Editing a nanobody against a DUF2249 protein

The target is a DUF2249 domain-containing protein from the Terrabacteria group, and the sequence used here may be just one domain of it. The site of interest is a stretch of helical surface together with the strands and loops beside it.

Target sequence: MSENTQTANSSQTASAPVETLDVRTIVPMNRHTLIFQTFDALSNGAAFELVNDHDPKPLYYQFAAEMPGAFTWDYIERGPAVWRVRIGKPTKATLETESGKVG

The binder is a 120-residue nanobody (VHH), which starts out as: QVQLQESGGGLVQPGGSLRLSCAASGSLSILDTMGWYRQTPGNQRELVATIISVGLRLYADSLKGRFTISRENAENTVYLQMNSLKPEDTAIYYCKYKLIISRYYSIDYWGQGTQVTVSS

Here is the predicted structure of the unmutated complex.
């Protein structure tokens, strides 16, 4: 490794603690509402960790359809019993896609 | 149908601490969000901290580490502990209760605000 040992550097921000939203005790019909309310309440650059009893792939497609480029999605644990996904807001993507700042 | 009772504001020196409280009553729901916003003259209200019904706590980036939100479920009371206060924290602090009906529909209830003044 050269004097720029940056391989450890990029992973250190991913190890920062984030709040955990465990929806396994929430009736399924309310889970997406709670998840989106949690996401909406994040500041830019912040994240939370979703804990679910199934792969939340339908939720991912809803994020992608409604907020393209305005969220991040990183699987932390992929089942089979427990699924963990870190969901967050990027630092600046929403204003560039929505505000029409492109002249 | 939701009433909010705020308290805990006041005058404090830089470096001091205050604890705000907000009690919610009325037609509350399991799916709710409570939080604190603040407003300075000439500016829009800004988020300070919010707590989701399952206890998840979210903060404005500039305030994390100094401010802590907590909620006492038995009394539906949310608290904002503010430490290491600075003059720029001077503002009216508003409690907000969000009654969540669905993904696309919620009703916001606001307190009347409590003044926090940090001055030397």
């Amino acid at each position: 490794m050269s004097e720029n040992t940056q391989t450890a550097n990029s992973s250190q921000t991913a190890s920062a603690p984030v709040e955990t939203l465990d929806v396994r005790t929430i009736v399924p019909m309310n889970r997406h509402t709670l998840i989106f309310q949690t996401f909406d309440a994040l500041s830019n650059g912040a994240a939370f960790e979703l804990v679910n009893d199934h792969d939340p792939k339908p939720l991912y497609y809803q994020f992608a359809a409604e907020m393209p480029g305005a969220f991040t999605w990183d699987y932390i644990e992929r089942g089979p019993a427990v699924w963990r996904v870190r969901i967050g807001k990027p630092t600046k993507a929403t204003l560039e896609t929505e505000s029409g700042k492109v002249g | 149908q939701v009433q909010l009772q705020e308290s805990g504001g006041g005058l404090v020196q830089p470096g001091g601490s205050l604890r705000l409280s907000c009690a919610a009553s009325g037609s509350l729901s399991i799916l709710d969000t409570m939080g604190w916003y603040r407003q300075t003259p000439g500016n829009q209200r800004e988020l300070v901290a919010t707590i989701i019904s399952v206890g998840l706590r979210l903060y404005a980036d500039s305030l994390k580490g100094r401010f802590t939100i907590s909620r006492e479920n038995a009394e539906n009371t949310v608290y904002l502990q503010m430490n290491s206060l600075k003059p720029e924290d001077t503002a009216i602090y508003y409690c907000k209760y969000k009654l969540i009906i669905s993904r696309y529909y919620s009703i916001d209830y606001w307190g009347q605000g409590t003044q926090v003044t940090v001055s030397s």

Nothing here rests on a binding measurement; every structure and every outcome is predicted. Residues are numbered sequentially along each chain, with no antibody numbering scheme. A script picks the edits, always in the binder, and each candidate is compared with the parent, the best design so far. The first parent is the starting nanobody, which has no reliable placement on the target.

Q: A basic question first: what does R57K do to predicted affinity for the target?

A: It leaves it about the same. This CDR2 edit trades one positive side chain for another, and neither version settles on the target, so there are no contacts to compare. R57 stays.

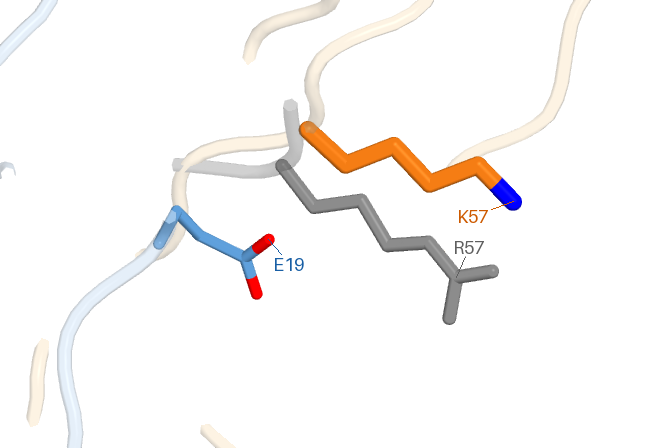
R57K near target E19, with the old side chain in gray, the new one in orange and target residues in blue. Here and below, any dashes link polar atoms that lie close in one sampled model; the description keeps to bonds found in a majority of the models.

Q: How would you characterise the impact of L56N+I100G on the modelled bound state?

A: It is destabilised. The edits remove hydrophobic side chains from CDR2 and CDR3, which may leave less surface to bury. With no dependable pose before or after, that is only a guess. The parent is unchanged.

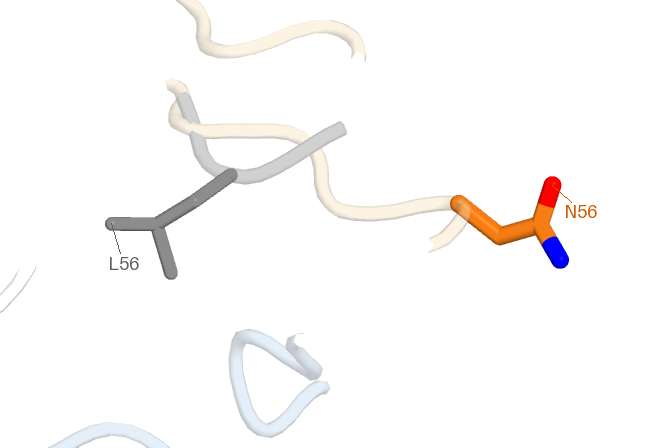
L56N, with the old binder laid onto the new pose and no target residue close enough to draw.

Q: Is binding predicted to be tighter or looser after R103K?

A: Tighter. The nanobody now takes up a definite position. K103, in CDR3, lies against target F36, makes a backbone hydrogen bond to Q37 and forms a salt bridge with E66. Lysine suits such a spot, with a hydrocarbon stem for the aromatic ring and a charged tip for the acid. Arginine is positive too, so the difference may be one of shape. This candidate becomes the parent.

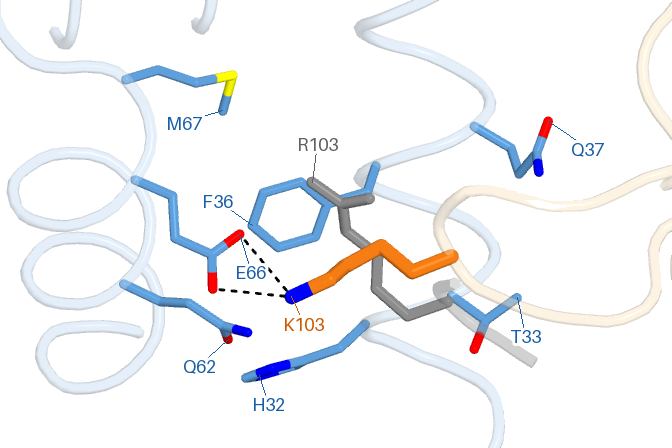
R103K among target residues including F36, Q37, Q62 and E66.

Q: Is I52E+Y104R expected to bind worse than the parent?

A: Yes, far worse. In the parent, I52 in CDR2 rests on target T38, and Y104 in CDR3 hydrogen bonds to E66. With both replaced by charged residues, the pose becomes uncertain. Burying an acid at 52 could be costly, but either edit may be responsible. Neither is kept.

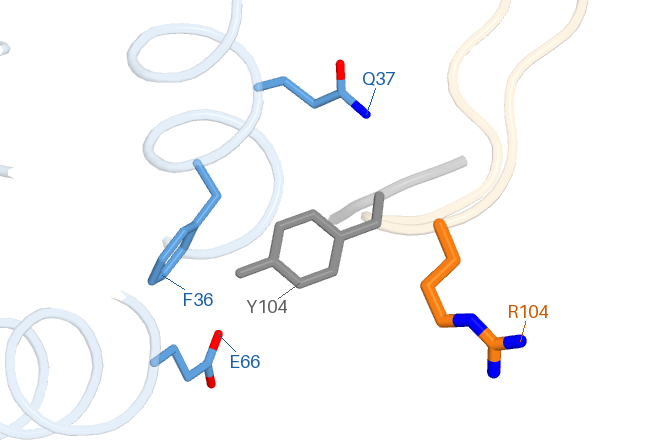
Y104R by target F36, Q37 and E66, with the variant laid onto the earlier design's pose.

Q: What does T33M+L56M do to predicted affinity?

A: It raises it substantially. T33 in CDR1 has no consistent contact, whereas M33 reaches target Q37 and A41. In CDR2, M56 keeps the leucine's contacts with target E19, L21, T38 and F48 and adds T20. The pose shifts as well: binder I52 picks up L34, and binder R57 loses its salt bridge to E19. Long, flexible methionines plausibly mould to this surface, though the credit can't be divided between them. Both go into the new parent.

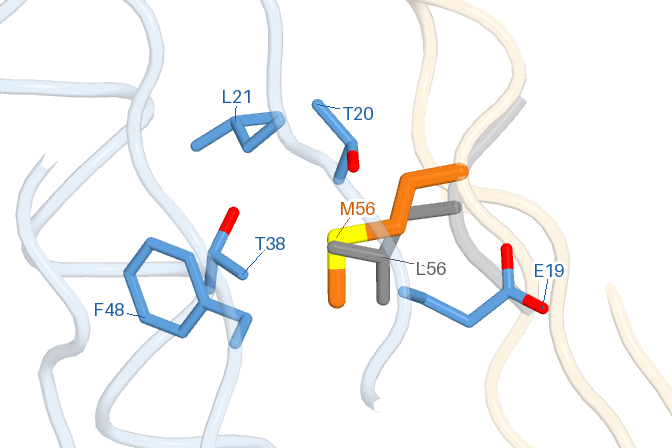
L56M beside target E19, T20, L21, T38 and F48.

Q: How does the modelled bound state respond to M56F+K103R?

A: It is strongly destabilised. F56 touches the same target residues as M56, and R103 repeats the lysine's interactions with F36, Q37 and E66, so the contacts don't explain the drop. Arginine has already fared worse than lysine here, and a rigid ring may fit poorly at 56, but this pair can't separate the two. The parent stands.

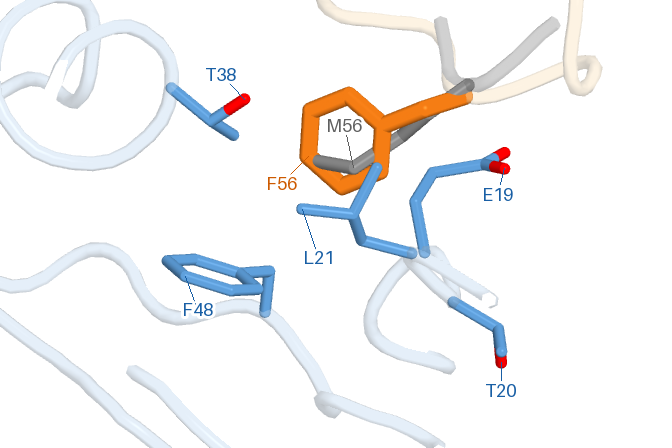
M56F with target E19, T20, L21, T38 and F48.

Q: Tighter or looser predicted binding after I52D+S102P?

A: Much looser. The parent's I52 sits against target L34 and T38, and its S102, in CDR3, has a backbone hydrogen bond to Q37. The candidate has no trustworthy pose. Aspartate brings charge to a largely nonpolar contact, while proline lacks a backbone NH and constrains the loop, so both are suspects. Both are dropped.

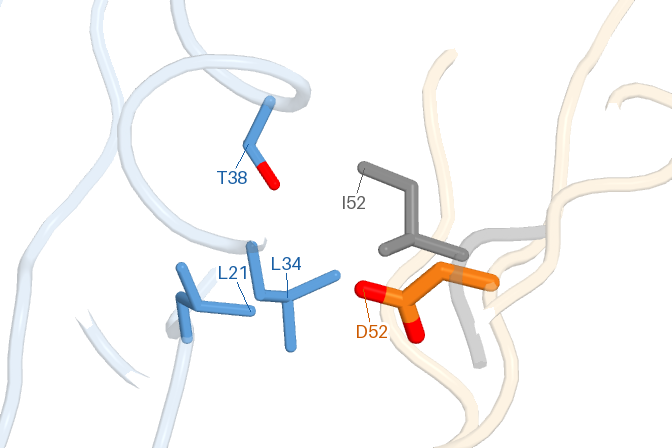
I52D near target L21, L34 and T38, with the variant laid onto the earlier design's pose.

Q: Does I100S+S102R come out worse than the parent in predicted binding?

A: Yes, by a wide margin. I100 packs against target Q37, the same residue that S102 bonds to, and after the edits the nanobody can't be placed reliably. Serine may be too small and polar for 100, or arginine too bulky for 102. We keep the parent.

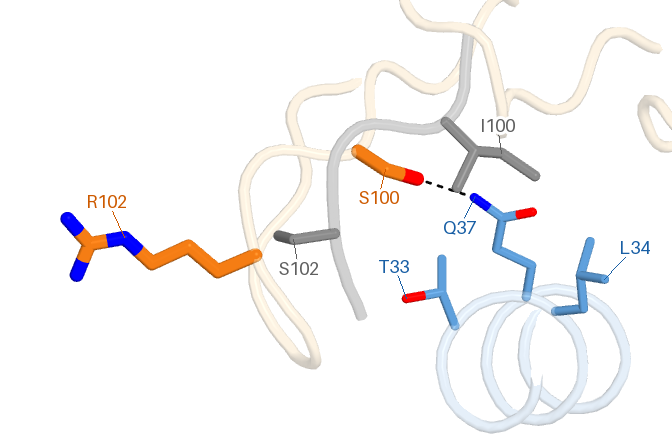
I100S+S102R alongside target T33, L34 and Q37.

Q: What happens to predicted affinity with I100M?

A: Very little. M100 holds on to target Q37 and also reaches L34. Elsewhere, binder I52 loses L34, while R57 gains a salt bridge and a backbone hydrogen bond to target E19. Position 100 seems content with another sizeable hydrophobic residue, but there is no clear gain, so I100 remains.

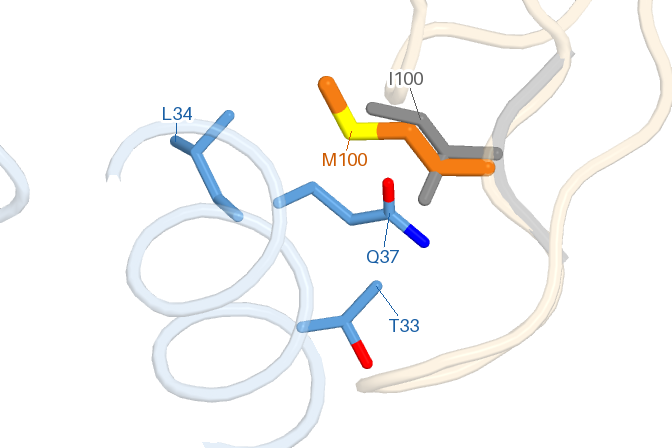
I100M next to target T33, L34 and Q37.

Q: How would you describe the effect of L31A+I52Q on the computed bound state?

A: It is badly destabilised. In the parent, L31 in CDR1 lies across target N30, T33 and L34, and I52 covers L34 and T38. The candidate loses that defined pose. Shrinking one side chain and making the other polar probably strips hydrophobic cover from L34, though their shares are unknown. Neither edit survives.

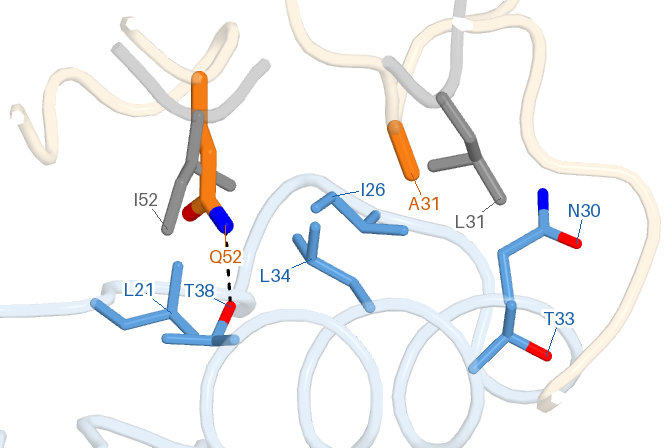
L31A+I52Q with target L21, I26, N30, T33, L34 and T38.

Q: Does the prediction get tighter or looser with Y105N?

A: Neither, really. Y105 in CDR3 only grazes target Q37, and N105 makes a backbone hydrogen bond to it. Losing the ring costs nothing evident, which suggests this side chain does little at the interface. Y105 is retained.

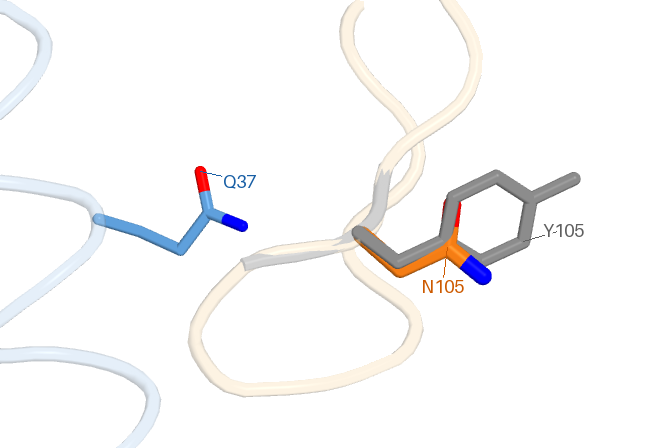
Y105N beside target Q37.

Q: Is L31F+I100T a worse predicted binder than the parent?

A: Yes, considerably. L31's contacts with target N30, T33 and L34, and I100's with Q37, give way to an unresolved pose. Phenylalanine may crowd the helix, and threonine is another small polar substitute at 100. Either could account for it, and the parent carries on.

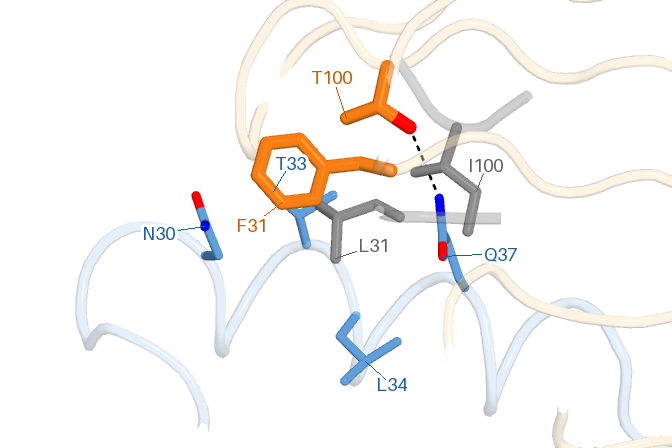
L31F+I100T near target N30, T33, L34 and Q37.

Q: What do the two CDR3 edits S102T+S106G do to expected affinity?

A: They leave it roughly where it is. T102 keeps the backbone hydrogen bond to target Q37, and G106 brushes Q37 as lightly as the serine does. Binder K98 gains a hydrogen bond to Q37 as K103 loses its backbone one, perhaps an even trade. The edits are not adopted.

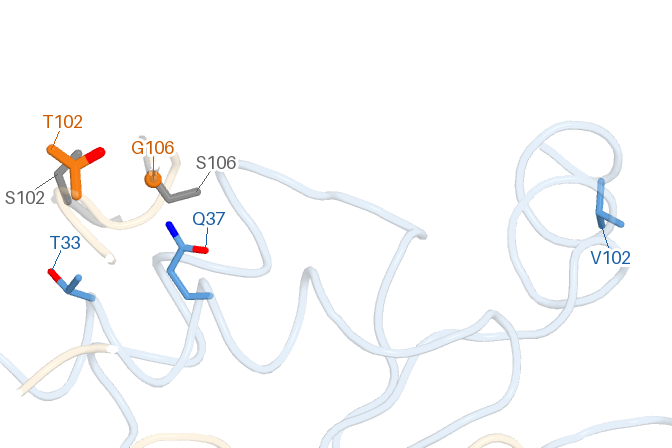
S102T+S106G with target T33, Q37 and V102.

Q: What is the impact of M33I on the modelled bound state?

A: It is sharply destabilised. M33 spans target Q37 and A41, while I33 touches only Q37. As a lone edit, this shows that hydrophobicity is not enough here. Reach is the likely requirement, since isoleucine, like the original threonine, is shorter and branches near the backbone. M33 stays.

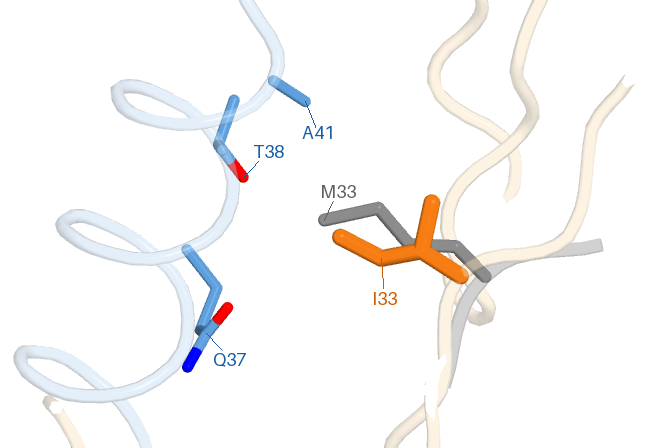
M33I against target Q37, T38 and A41.

Q: Tighter or looser, by prediction, after Y105D?

A: About the same. Like asparagine, aspartate turns a glancing contact with target Q37 into a backbone hydrogen bond. Even a negative charge is tolerated, again suggesting that the side chain matters little. The parent keeps its tyrosine.

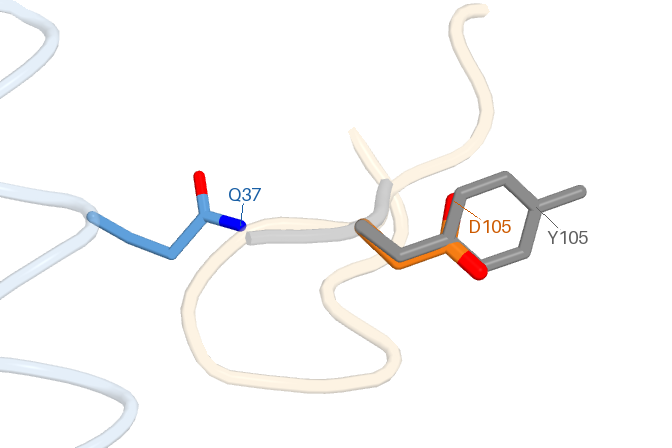
Y105D beside target Q37.

Q: Is I52V+L58I predicted to bind worse than the parent?

A: No, it's better. Both CDR2 side chains actually touch less: V52 keeps target L34 but gives up T38, and I58 keeps A41 but gives up L42. Meanwhile, binder R57 gains a backbone hydrogen bond to target E19. These compact hydrophobic residues may let the loop seat more comfortably, although neither is tested alone. This candidate takes over as the parent.

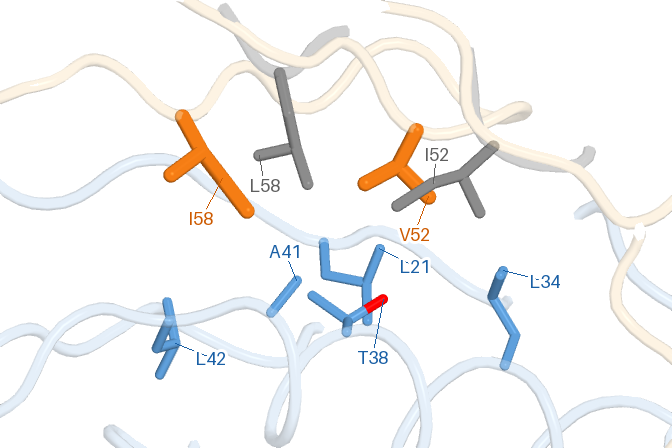
I52V+L58I among target L21, L34, T38, A41 and L42.

Q: What does S106H do to predicted affinity?

A: Essentially nothing. S106 is only just in contact with target Q37, and H106 forms a hydrogen bond to it. A bond at the edge of an interface may merely replace one to water. S106 is kept.

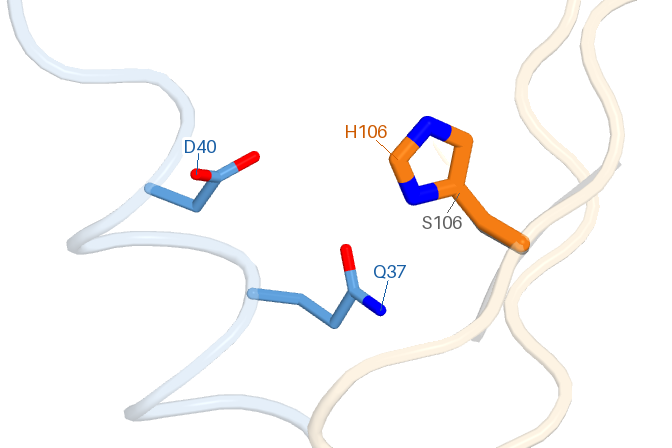
S106H near target Q37 and D40.

Q: How would you characterise the computed bound state after Y104H?

A: It is largely unaltered. Y104 packs against target F36 and E66 and hydrogen bonds to E66. H104 loses the packing on E66 but preserves the rest, so a smaller aromatic ring with a hydrogen bond donor appears sufficient. The parent is unchanged.

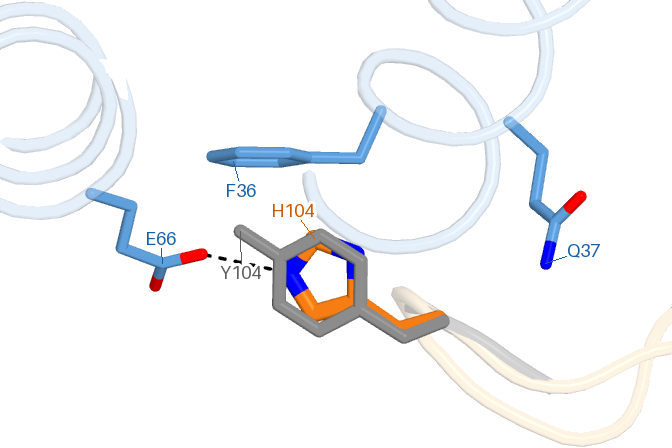
Y104H with target F36, Q37 and E66.

The best design overall carries T33M+I52V+L56M+L58I+R103K. It is predicted to bind far better than the starting nanobody, with a confidently modelled interface.

Final sequence: QVQLQESGGGLVQPGGSLRLSCAASGSLSILDMMGWYRQTPGNQRELVATIVSVGMRIYADSLKGRFTISRENAENTVYLQMNSLKPEDTAIYYCKYKLIISKYYSIDYWGQGTQVTVSS

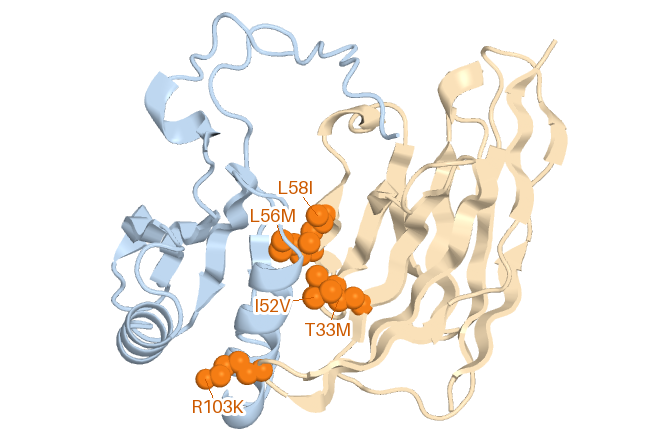
The whole final complex, with the target in pale blue, the binder in pale orange and the side chains that differ from the start as orange spheres.

So what does this target want? The predictions favor hydrophobic cover along its helix and neighbouring strands. Binder L31 and V52 meet at target L34, joined by the unedited V54, which also touches L21 and I26. M56 lies over target L21, T38 and F48, and I58 rests on A41. Position 33 favors methionine, apparently for its reach to A41, and position 100 accepts isoleucine or methionine against Q37.

The polar contacts center on three target residues. E19 pairs with binder R57, and Q37 makes backbone hydrogen bonds with CDR3, where serine or threonine serves at 102. At E66 and nearby F36, the predictions favor lysine at 103 and a hydrogen-bonding aromatic at 104. Positions 105 and 106 are permissive, and new hydrogen bonds from them bring no clear predicted gain.

The best-isolated things to avoid are isoleucine at 33 and arginine at 103. The predictions also argue against polar or charged residues at 52, small ones at 100, alanine or phenylalanine at 31, asparagine or phenylalanine at 56, proline or arginine at 102 and arginine at 104. Those all come from paired edits, so each warning is less certain.